# A nanobody against a putative dinucleotide-binding enzyme

The target, a putative dinucleotide-binding enzyme: MKVGIIGGTGGMGKGFALRWSQNHDVIIGSRDAIRASESATEYTNLAKEAFGEIKGSISGKDNVSVAKESDVLILSIPYENIDSVCSGILPEVSDNCIVVSPIVPMTKTDVGFECVSIKDNKPFSYKLVSNHMKDKSKLVSAFHVISEKKLVNPTLELDYDIFVCGDDKEAVGVVNTLIDEIKGLRSIYLGPIELSYLAEMSTPLLLNAMIQNKIKNPGIKII

The starting nanobody, numbered sequentially along its chain: QVKLEESGGGSVQAGGSLRLSCAASGHKDWLYTMGWFRQVPGKEREGVARIEMDDGDTWYADSVRDRFTISQDNAKNTVYLQMNSLKLEDTAIYYCTLDYGLGLAVVSGFRVWGQGTQVTVSS

Co-folded model of the target and the binder:
């Protein structure tokens, strides 16, 4: 598959590229296509050092080109940028493109990490993303909590659960496969896309638990 | 409310050195990251260096690795960026940052920004 990462020159994009390039063609998106291409060359070398031969590839392009070419598109962008970014790229996706939202509507206040959707009566991220989609059934919510520090070391096992919401069972199945390909991760289906607010709220829940209890590098796991 | 106070910017000839400092006040949490971003006019801000304040773990952009060193003084809630072997391409506004999104690949980690300090490298 072609797996695109919008805004993907950071650690999340690096970690996904190093791991998923073993079986997929990963396309790193950036506003600066040259820097995306340079990062992709570096990530290709690192993937080969870690795994030897890789069956897929890593490339870098501008965000619109990534959207046009991807079978699965991951929106690695801030909540405040959803409308500006999605209006430009989501009309360009193919009819069968699965759109993955890891986006969390979060803020930090004097009392802790809070959800702006509750605090300020703003929409949850899945709702804002869906407003730009030609086929809303292709939206999947996933990856709201994942350790970037562990992810960027491609041989390291992550021992976390990833909550997944979506309406299209095939789209959810594809995302579950991508999750399972990251060593130690397990997908936990929560239900239709309307339940994404639960997954989006897990990030501030975890961060508050982390800060208040001095837990370093935490994750969520159903036991 | 967290405030970041930056100092140490200025002009230097290529090959020279500068030391930036940034002091945080109003911060109460134990787990946070401090560091610097830089911005050349007309370009996006890019990360330069960061340090996890609880254990001293560091990260550097490839373009500055082995030339820049980030360090901390936890007694003063202060970080320093020692910039050696400066190049013309290091000319930028340098912004101190404080961040709570440690270790999680959350798309919008919370970041507090300083006002920025100009670093100018001339030949």
């Amino acid at each position: 598959m072609k797996v695109g990462i919008i805004g993907g020159t950071g650690g999340m994009g690096k970690g996904f590229a190093l791991r998923w390039s073993q079986n997929h063609d990963v396309i790193i998106g950036s506003r600066d296509a040259i820097r995306a291409s340079e990062s992709a060359t570096e990530y290709t070398n690192l993937a080969k050092e870690a795994f030897g031969e890789i069956k897929g590839s890593i490339s870098g392009k501008d965000n619109v080109s990534v959207a046009k070419e991807s079978d699965v598109l991951i929106l690695s962008i801030p909540y405040e940028n959803i409308d500006s970014v999605c209006s430009g790229i989501l009309p360009e996706v193919s009819d069968n493109c699965i759109v993955v939202s890891p986006i969390v509507p979060m803020t930090k206040t004097d009392v802790g990490f809070e959800c702006v959707s509750i605090k300020d009566n703003k929409p949850f991220s899945y709702k804002l993303v869906s407003n730009h989609m030609k086929d809303k059934s292709k939206l999947v919510s996933a990856f709201h909590v994942i350790s970037e520090k562990k992810l960027v070391n491609p041989t390291l096992e992550l021992d976390y659960d990833i909550f997944v919401c979506g309406d299209d069972k095939e789209a959810v199945g594809v995302v579950n496969t991508l999750i399972d390909e990251i060593k130690g991760l397990r997908s936990i289906y929560l239900g239709p896309i309307e339940l994404s607010y639960l997954a989006e709220m897990s990030t501030p829940l975890l961060l508050n638990a982390m800060i208040q209890n001095k837990i370093k590098n935490p994750g969520i796991k159903i036991i | 409310q967290v405030k970041l106070e930056e100092s140490g910017g200025g002009s230097v000839q290529a090959g020279g050195s500068l030391r930036l400092s940034c002091a945080a006040s109003g911060h109460k949490d134990w787990l946070y990251t401090m560091g610097w971003f830089r911005q050349v006019p007309g370009k996006e801000r890019e990360g330069v260096a960061r340090i996890e304040m609880d254990d001293g773990d560091t990260w550097y952009a490839d373009s500055v690795r082995d030339r820049f060193t980030i360090s901390q003084d936890n007694a003063k809630n202060t970080v320093y960026l020692q910039m050696n072997s400066l190049k013309l391409e290091d000319t930028a506004i340098y912004y101190c940052t404080l961040d709570y999104g440690l270790g999680l690949a959350v798309v919008s980690g919370f970041r507090v920004w300083g006002q920025g300090t100009q670093v100018t490298v001339s030949s």

All structures and outcomes here came from computed predictions, not from measurements.

## CDR3 and its neighbouring loops

The first mutant changed the nanobody's Glu52 to Ser, Val107 to Ala and Ser108 to Lys, and scored below the starting design. Glu52 in CDR2 had formed salt bridges with target Lys149 and Lys216, whereas serine found no lasting partner. The two CDR3 positions only grazed the target before and after. Lost charge pairing or the added lysine could have been responsible.

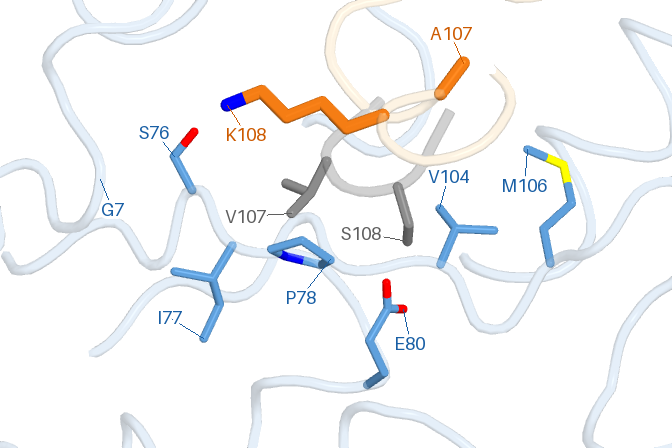
Ser108 to Lys and Val107 to Ala near target Ser76, Pro78 and Met106, with old side chains gray, new ones orange and target residues blue. Here and below, any dashes link polar atoms that lie close in one sampled model; only those that persist from model to model count as bonds in the text.

Leu31 to Met, Asp54 to Glu and Leu104 to Phe together scored level with the start, which was kept. In CDR3, Leu104 had rested against target Leu207, and the larger ring also reached Ser147, Leu206, Met210 and Pro218. Losses may have offset this: Met31 in CDR1 kept target Met210 but lost Ile211, and Glu54 gave up the salt bridge to target Lys216.

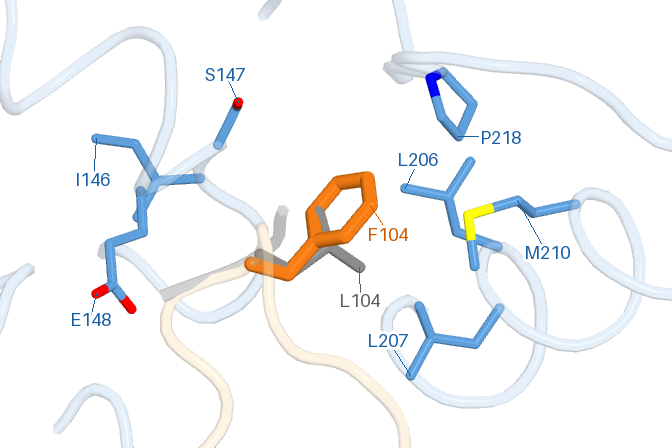
Leu104 to Phe beside target Leu206, Leu207, Met210 and Pro218.

Combining Asp55 to Ile, Leu104 to Gly and Val107 to Met was predicted to diminish binding greatly. The mutant could not be placed reliably, so its contacts were unknown. It lacked both the CDR2 carboxylate at 55 that had paired with target Lys216 and the side chain that had covered target Leu207.

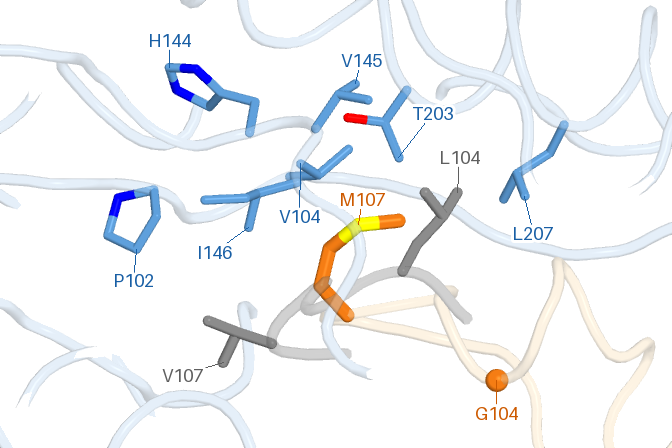
Val107 to Met and Leu104 to Gly, laid onto the earlier design's pose, near target Val104, His144 and Leu207.

A mutant carrying Asp55 to Gly, Tyr100 to Lys and Val106 to Asn scored below the start. Asn106 exchanged packing on target Val104 for hydrogen bonds to the backbone of target Pro102 and His144. However, Gly55 lost the bridge to target Lys216, and where Tyr100 had lain against target Lys108 and Phe113, lysine only brushed Phe113.

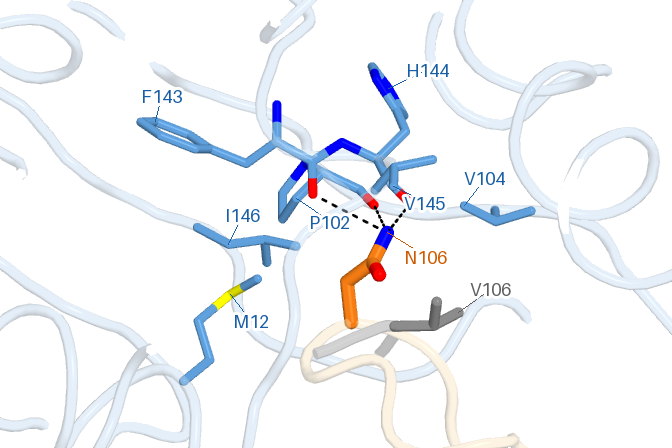
Val106 to Asn among target Pro102, Val104 and His144.

Tyr100 to Arg with Val106 to Asn was also predicted to diminish binding. Asn106 made the same hydrogen bonds, while Arg100 kept target Lys108 but lost Phe113. Position 100 may prefer a ring to a positive charge, or the new bonds may not have repaid the cost of stripping water from asparagine.

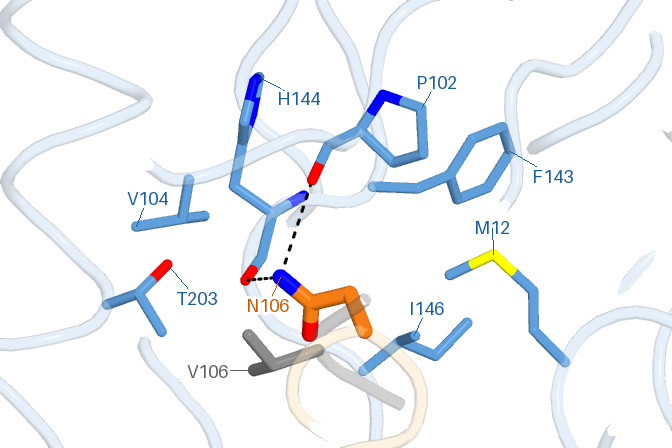
Val106 to Asn with target Pro102, Phe143 and His144.

Asp55 to Tyr, Ala105 to His and Val106 to Leu scored below the start and gave no dependable model of the complex. Ala105 had sat against target Met12, its backbone hydrogen-bonded to that of target Ile146. Larger residues at 105 and 106 might have crowded this close approach, although the Asp55 charge was also removed.

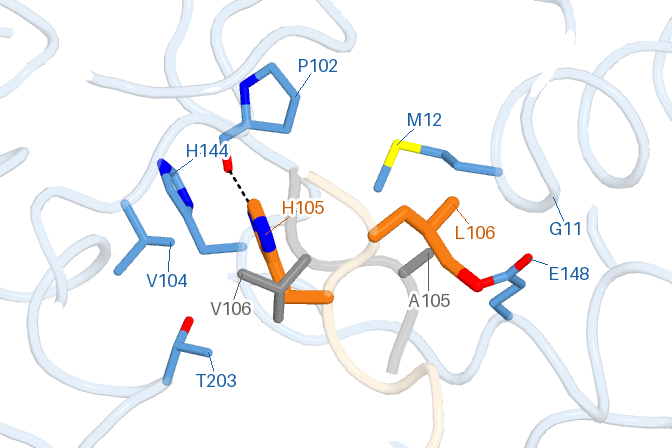
Ala105 to His and Val106 to Leu near target Met12, Val104 and His144.

## Around target Lys108, Lys214 and Lys216

Trp30 to Glu with Phe110 to Tyr left predicted binding about unchanged, and neither was carried forward. Trp30 in CDR1 had packed against target Lys214 and hydrogen-bonded to the Ile211 backbone; glutamate formed a salt bridge with Lys214 instead. Tyr110 kept target Met106 and gained a hydrogen bond to the Val104 backbone, but lost Thr107, Lys108 and Phe113. Polar gains apparently balanced lost packing.

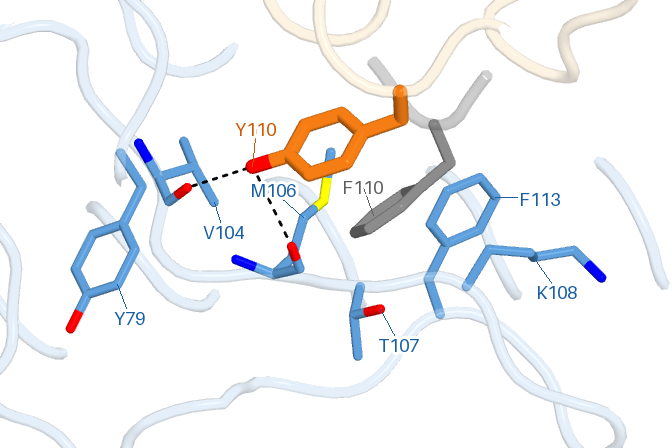
Phe110 to Tyr beside target Val104, Met106, Lys108 and Phe113.

With Asp54 to Leu and Asp55 to Arg, the nanobody scored far below the start, and its placement was uncertain. Both aspartates had paired with target Lys216. Replacing them with a hydrocarbon and a positive charge plausibly turned attraction into repulsion.

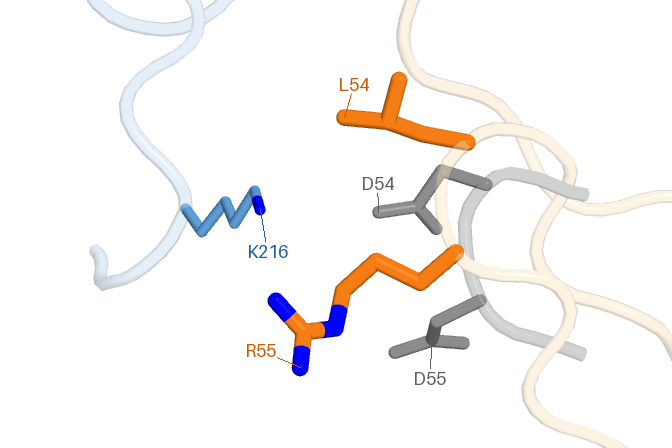
Asp54 to Leu and Asp55 to Arg near target Lys216.

Asp29 to Gln plus Asp55 to Leu was predicted to diminish binding sharply, again without a trustworthy structure. Asp29 in CDR1 had bridged to target Lys108 and touched Ile211. Each mutation removed an acid facing a target lysine, so their effects could not be separated.

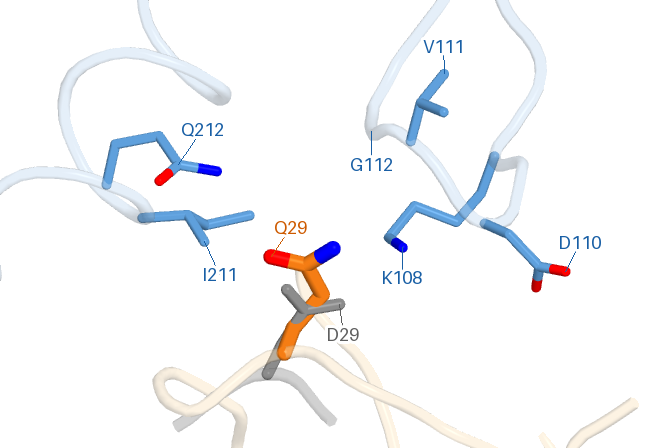
Asp29 to Gln near target Lys108 and Ile211.

## CDR2 and CDR3 around target Glu148

The mutant with Glu52 to Gln, Asp57 to Tyr and Trp59 to Phe scored far above the start and became the best design so far. Asp57 had offered only a salt bridge to target Lys149. Tyrosine packed along the target helix at Glu148, Lys149 and Val152 and hydrogen-bonded to Glu148. Trp59 had made no stable contact, but the smaller Phe59 settled onto target Gly10 and Gly11, whose lack of side chains lets a ring approach the backbone.

This packing probably outweighed the salt bridges lost at binder positions 52, 54, 55 and 57. The bridges to target Lys216 were therefore dispensable in this design.

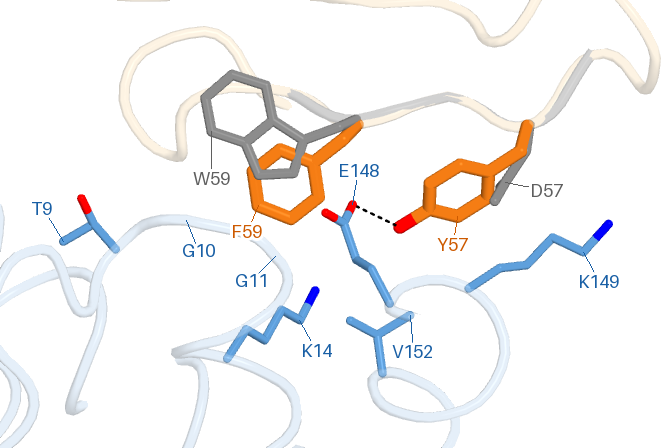
Asp57 to Tyr and Trp59 to Phe near target Gly10, Gly11, Glu148 and Lys149, with the old binder laid onto the new pose.

Made on that new background, Tyr57 to His and Ala105 to His scored far below it. His105 packed against target Val104 and His144 and bonded to the Phe143 backbone, where alanine had made only glancing contact. Yet His57 retained only target Lys149, and Phe59 left the target's two glycines. The added CDR3 contacts seemingly could not compensate for disturbing CDR2.

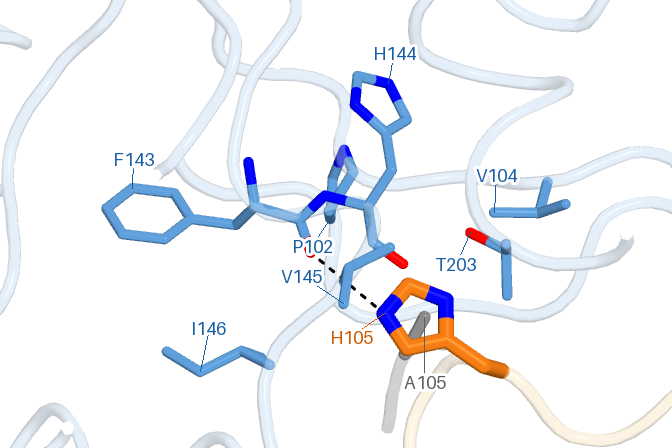
Ala105 to His among target Val104, Phe143 and His144.

Asp54 to Gly with Leu104 to Tyr was predicted to boost binding, and both mutations joined the best design so far. Asp54 by then only skimmed target Lys216, so glycine sacrificed little contact. Tyr104 kept target Leu207, spread across Val145, Ile146, Ser147, Leu206, Met210 and Pro218, and hydrogen-bonded to the Pro218 backbone.

A ring with a polar tip suits a largely hydrophobic patch edged by backbone. The hydroxyl might explain why this mutant gained while the Phe104 mutant did not, but their backgrounds and accompanying mutations differed.

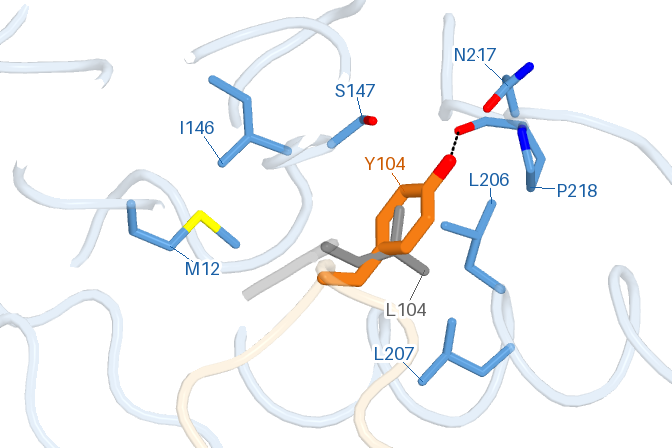
Leu104 to Tyr beside target Ile146, Leu206, Leu207 and Pro218.

Phe59 to Ile, Tyr100 to Phe and Ser108 to Gly together scored far below the best design so far. Phe100 preserved the packing on target Lys108 and Phe113, while Gly108 kept the backbone hydrogen bond to target Glu80 but lost the side-chain one. Ile59 abandoned target Gly10, Gly11 and Lys14, and the unchanged Tyr57 lost target Glu148 and Val152. This suggested that the two CDR2 rings supported each other.

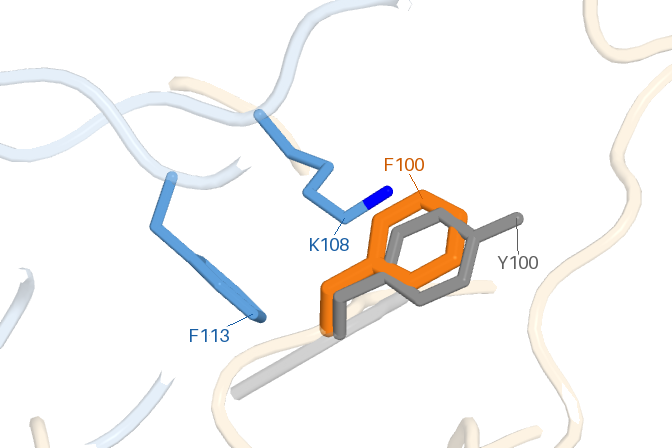
Tyr100 to Phe against target Lys108 and Phe113.

Changing Asp29 to Trp and Tyr57 to Asn was predicted to diminish binding severely. No reliable arrangement emerged to explain this. Likely costs were the missing charge opposite target Lys108 and the missing ring along the target's Glu148 helix.

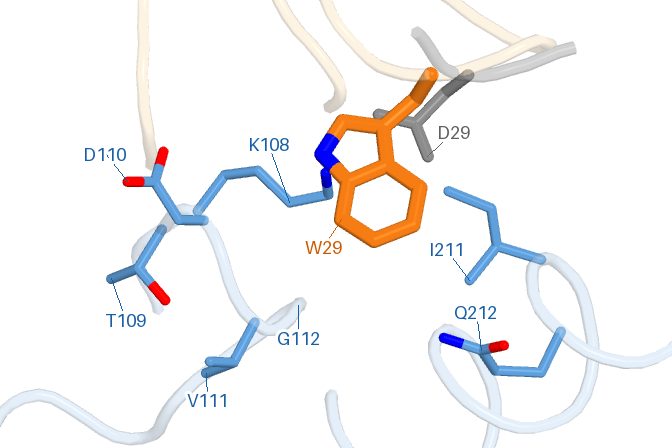
Asp29 to Trp near target Lys108, Val111 and Ile211.

Tyr57 to Asp, Phe59 to Trp and Tyr104 to Leu, each restoring a starting residue, scored far below the best design so far. The nanobody shifted, and Asp57 and Asp55 regained their bridges to target Lys149 and Lys216, respectively. Trp59 had no consistent partner, and Leu104 reached only target Leu207. The recovered charge pairs appeared to be a poor substitute for the aromatic packing.

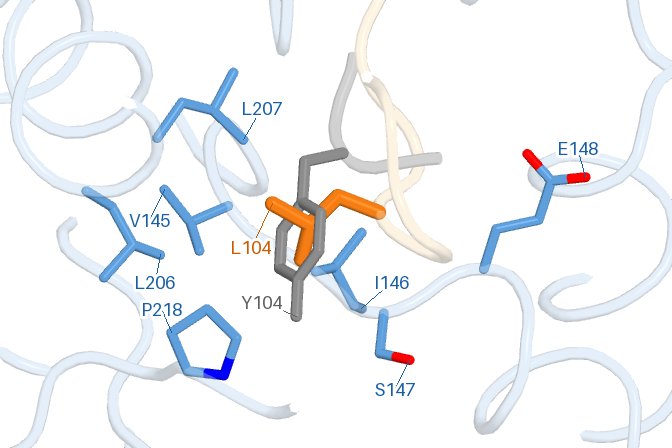
Tyr104 to Leu near target Val145, Leu207 and Pro218.

## The whole interface

The best design overall carried Glu52 to Gln, Asp54 to Gly, Asp57 to Tyr, Trp59 to Phe and Leu104 to Tyr. It scored far above the start, with a confidently predicted interface.

Its sequence: QVKLEESGGGSVQAGGSLRLSCAASGHKDWLYTMGWFRQVPGKEREGVARIQMGDGYTFYADSVRDRFTISQDNAKNTVYLQMNSLKLEDTAIYYCTLDYGLGYAVVSGFRVWGQGTQVTVSS

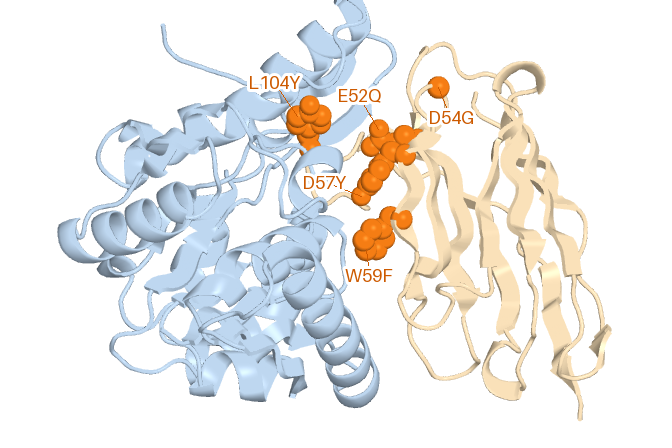
The final complex, with the target pale blue, the binder pale orange and side chains that differ from the start as orange spheres.

The predictions favored three binder rings, although none was tested alone: tyrosine at 57 along target Glu148, Lys149 and Val152, phenylalanine at 59 over target Gly10 and Gly11, and tyrosine at 104 on the patch around target Leu207 and Pro218. Around them, they favored keeping an acid at 29 facing target Lys108, rings at 100 and 110 near that lysine, a small Ala105, a nonpolar Val106, and Ser108 bonded to target Glu80.

They disfavored mutants with His, Asn or Asp in place of Tyr57, Ile or Trp in place of Phe59, a positive charge at 100, or histidine at 105. Every mutant replacing Asp55, which finally paired with target Lys149, also scored lower, though always with other mutations. Overall, the predictions preferred well-fitted aromatic packing, and extra hydrogen bonds or salt bridges did not rescue designs that lost it at 57 and 59.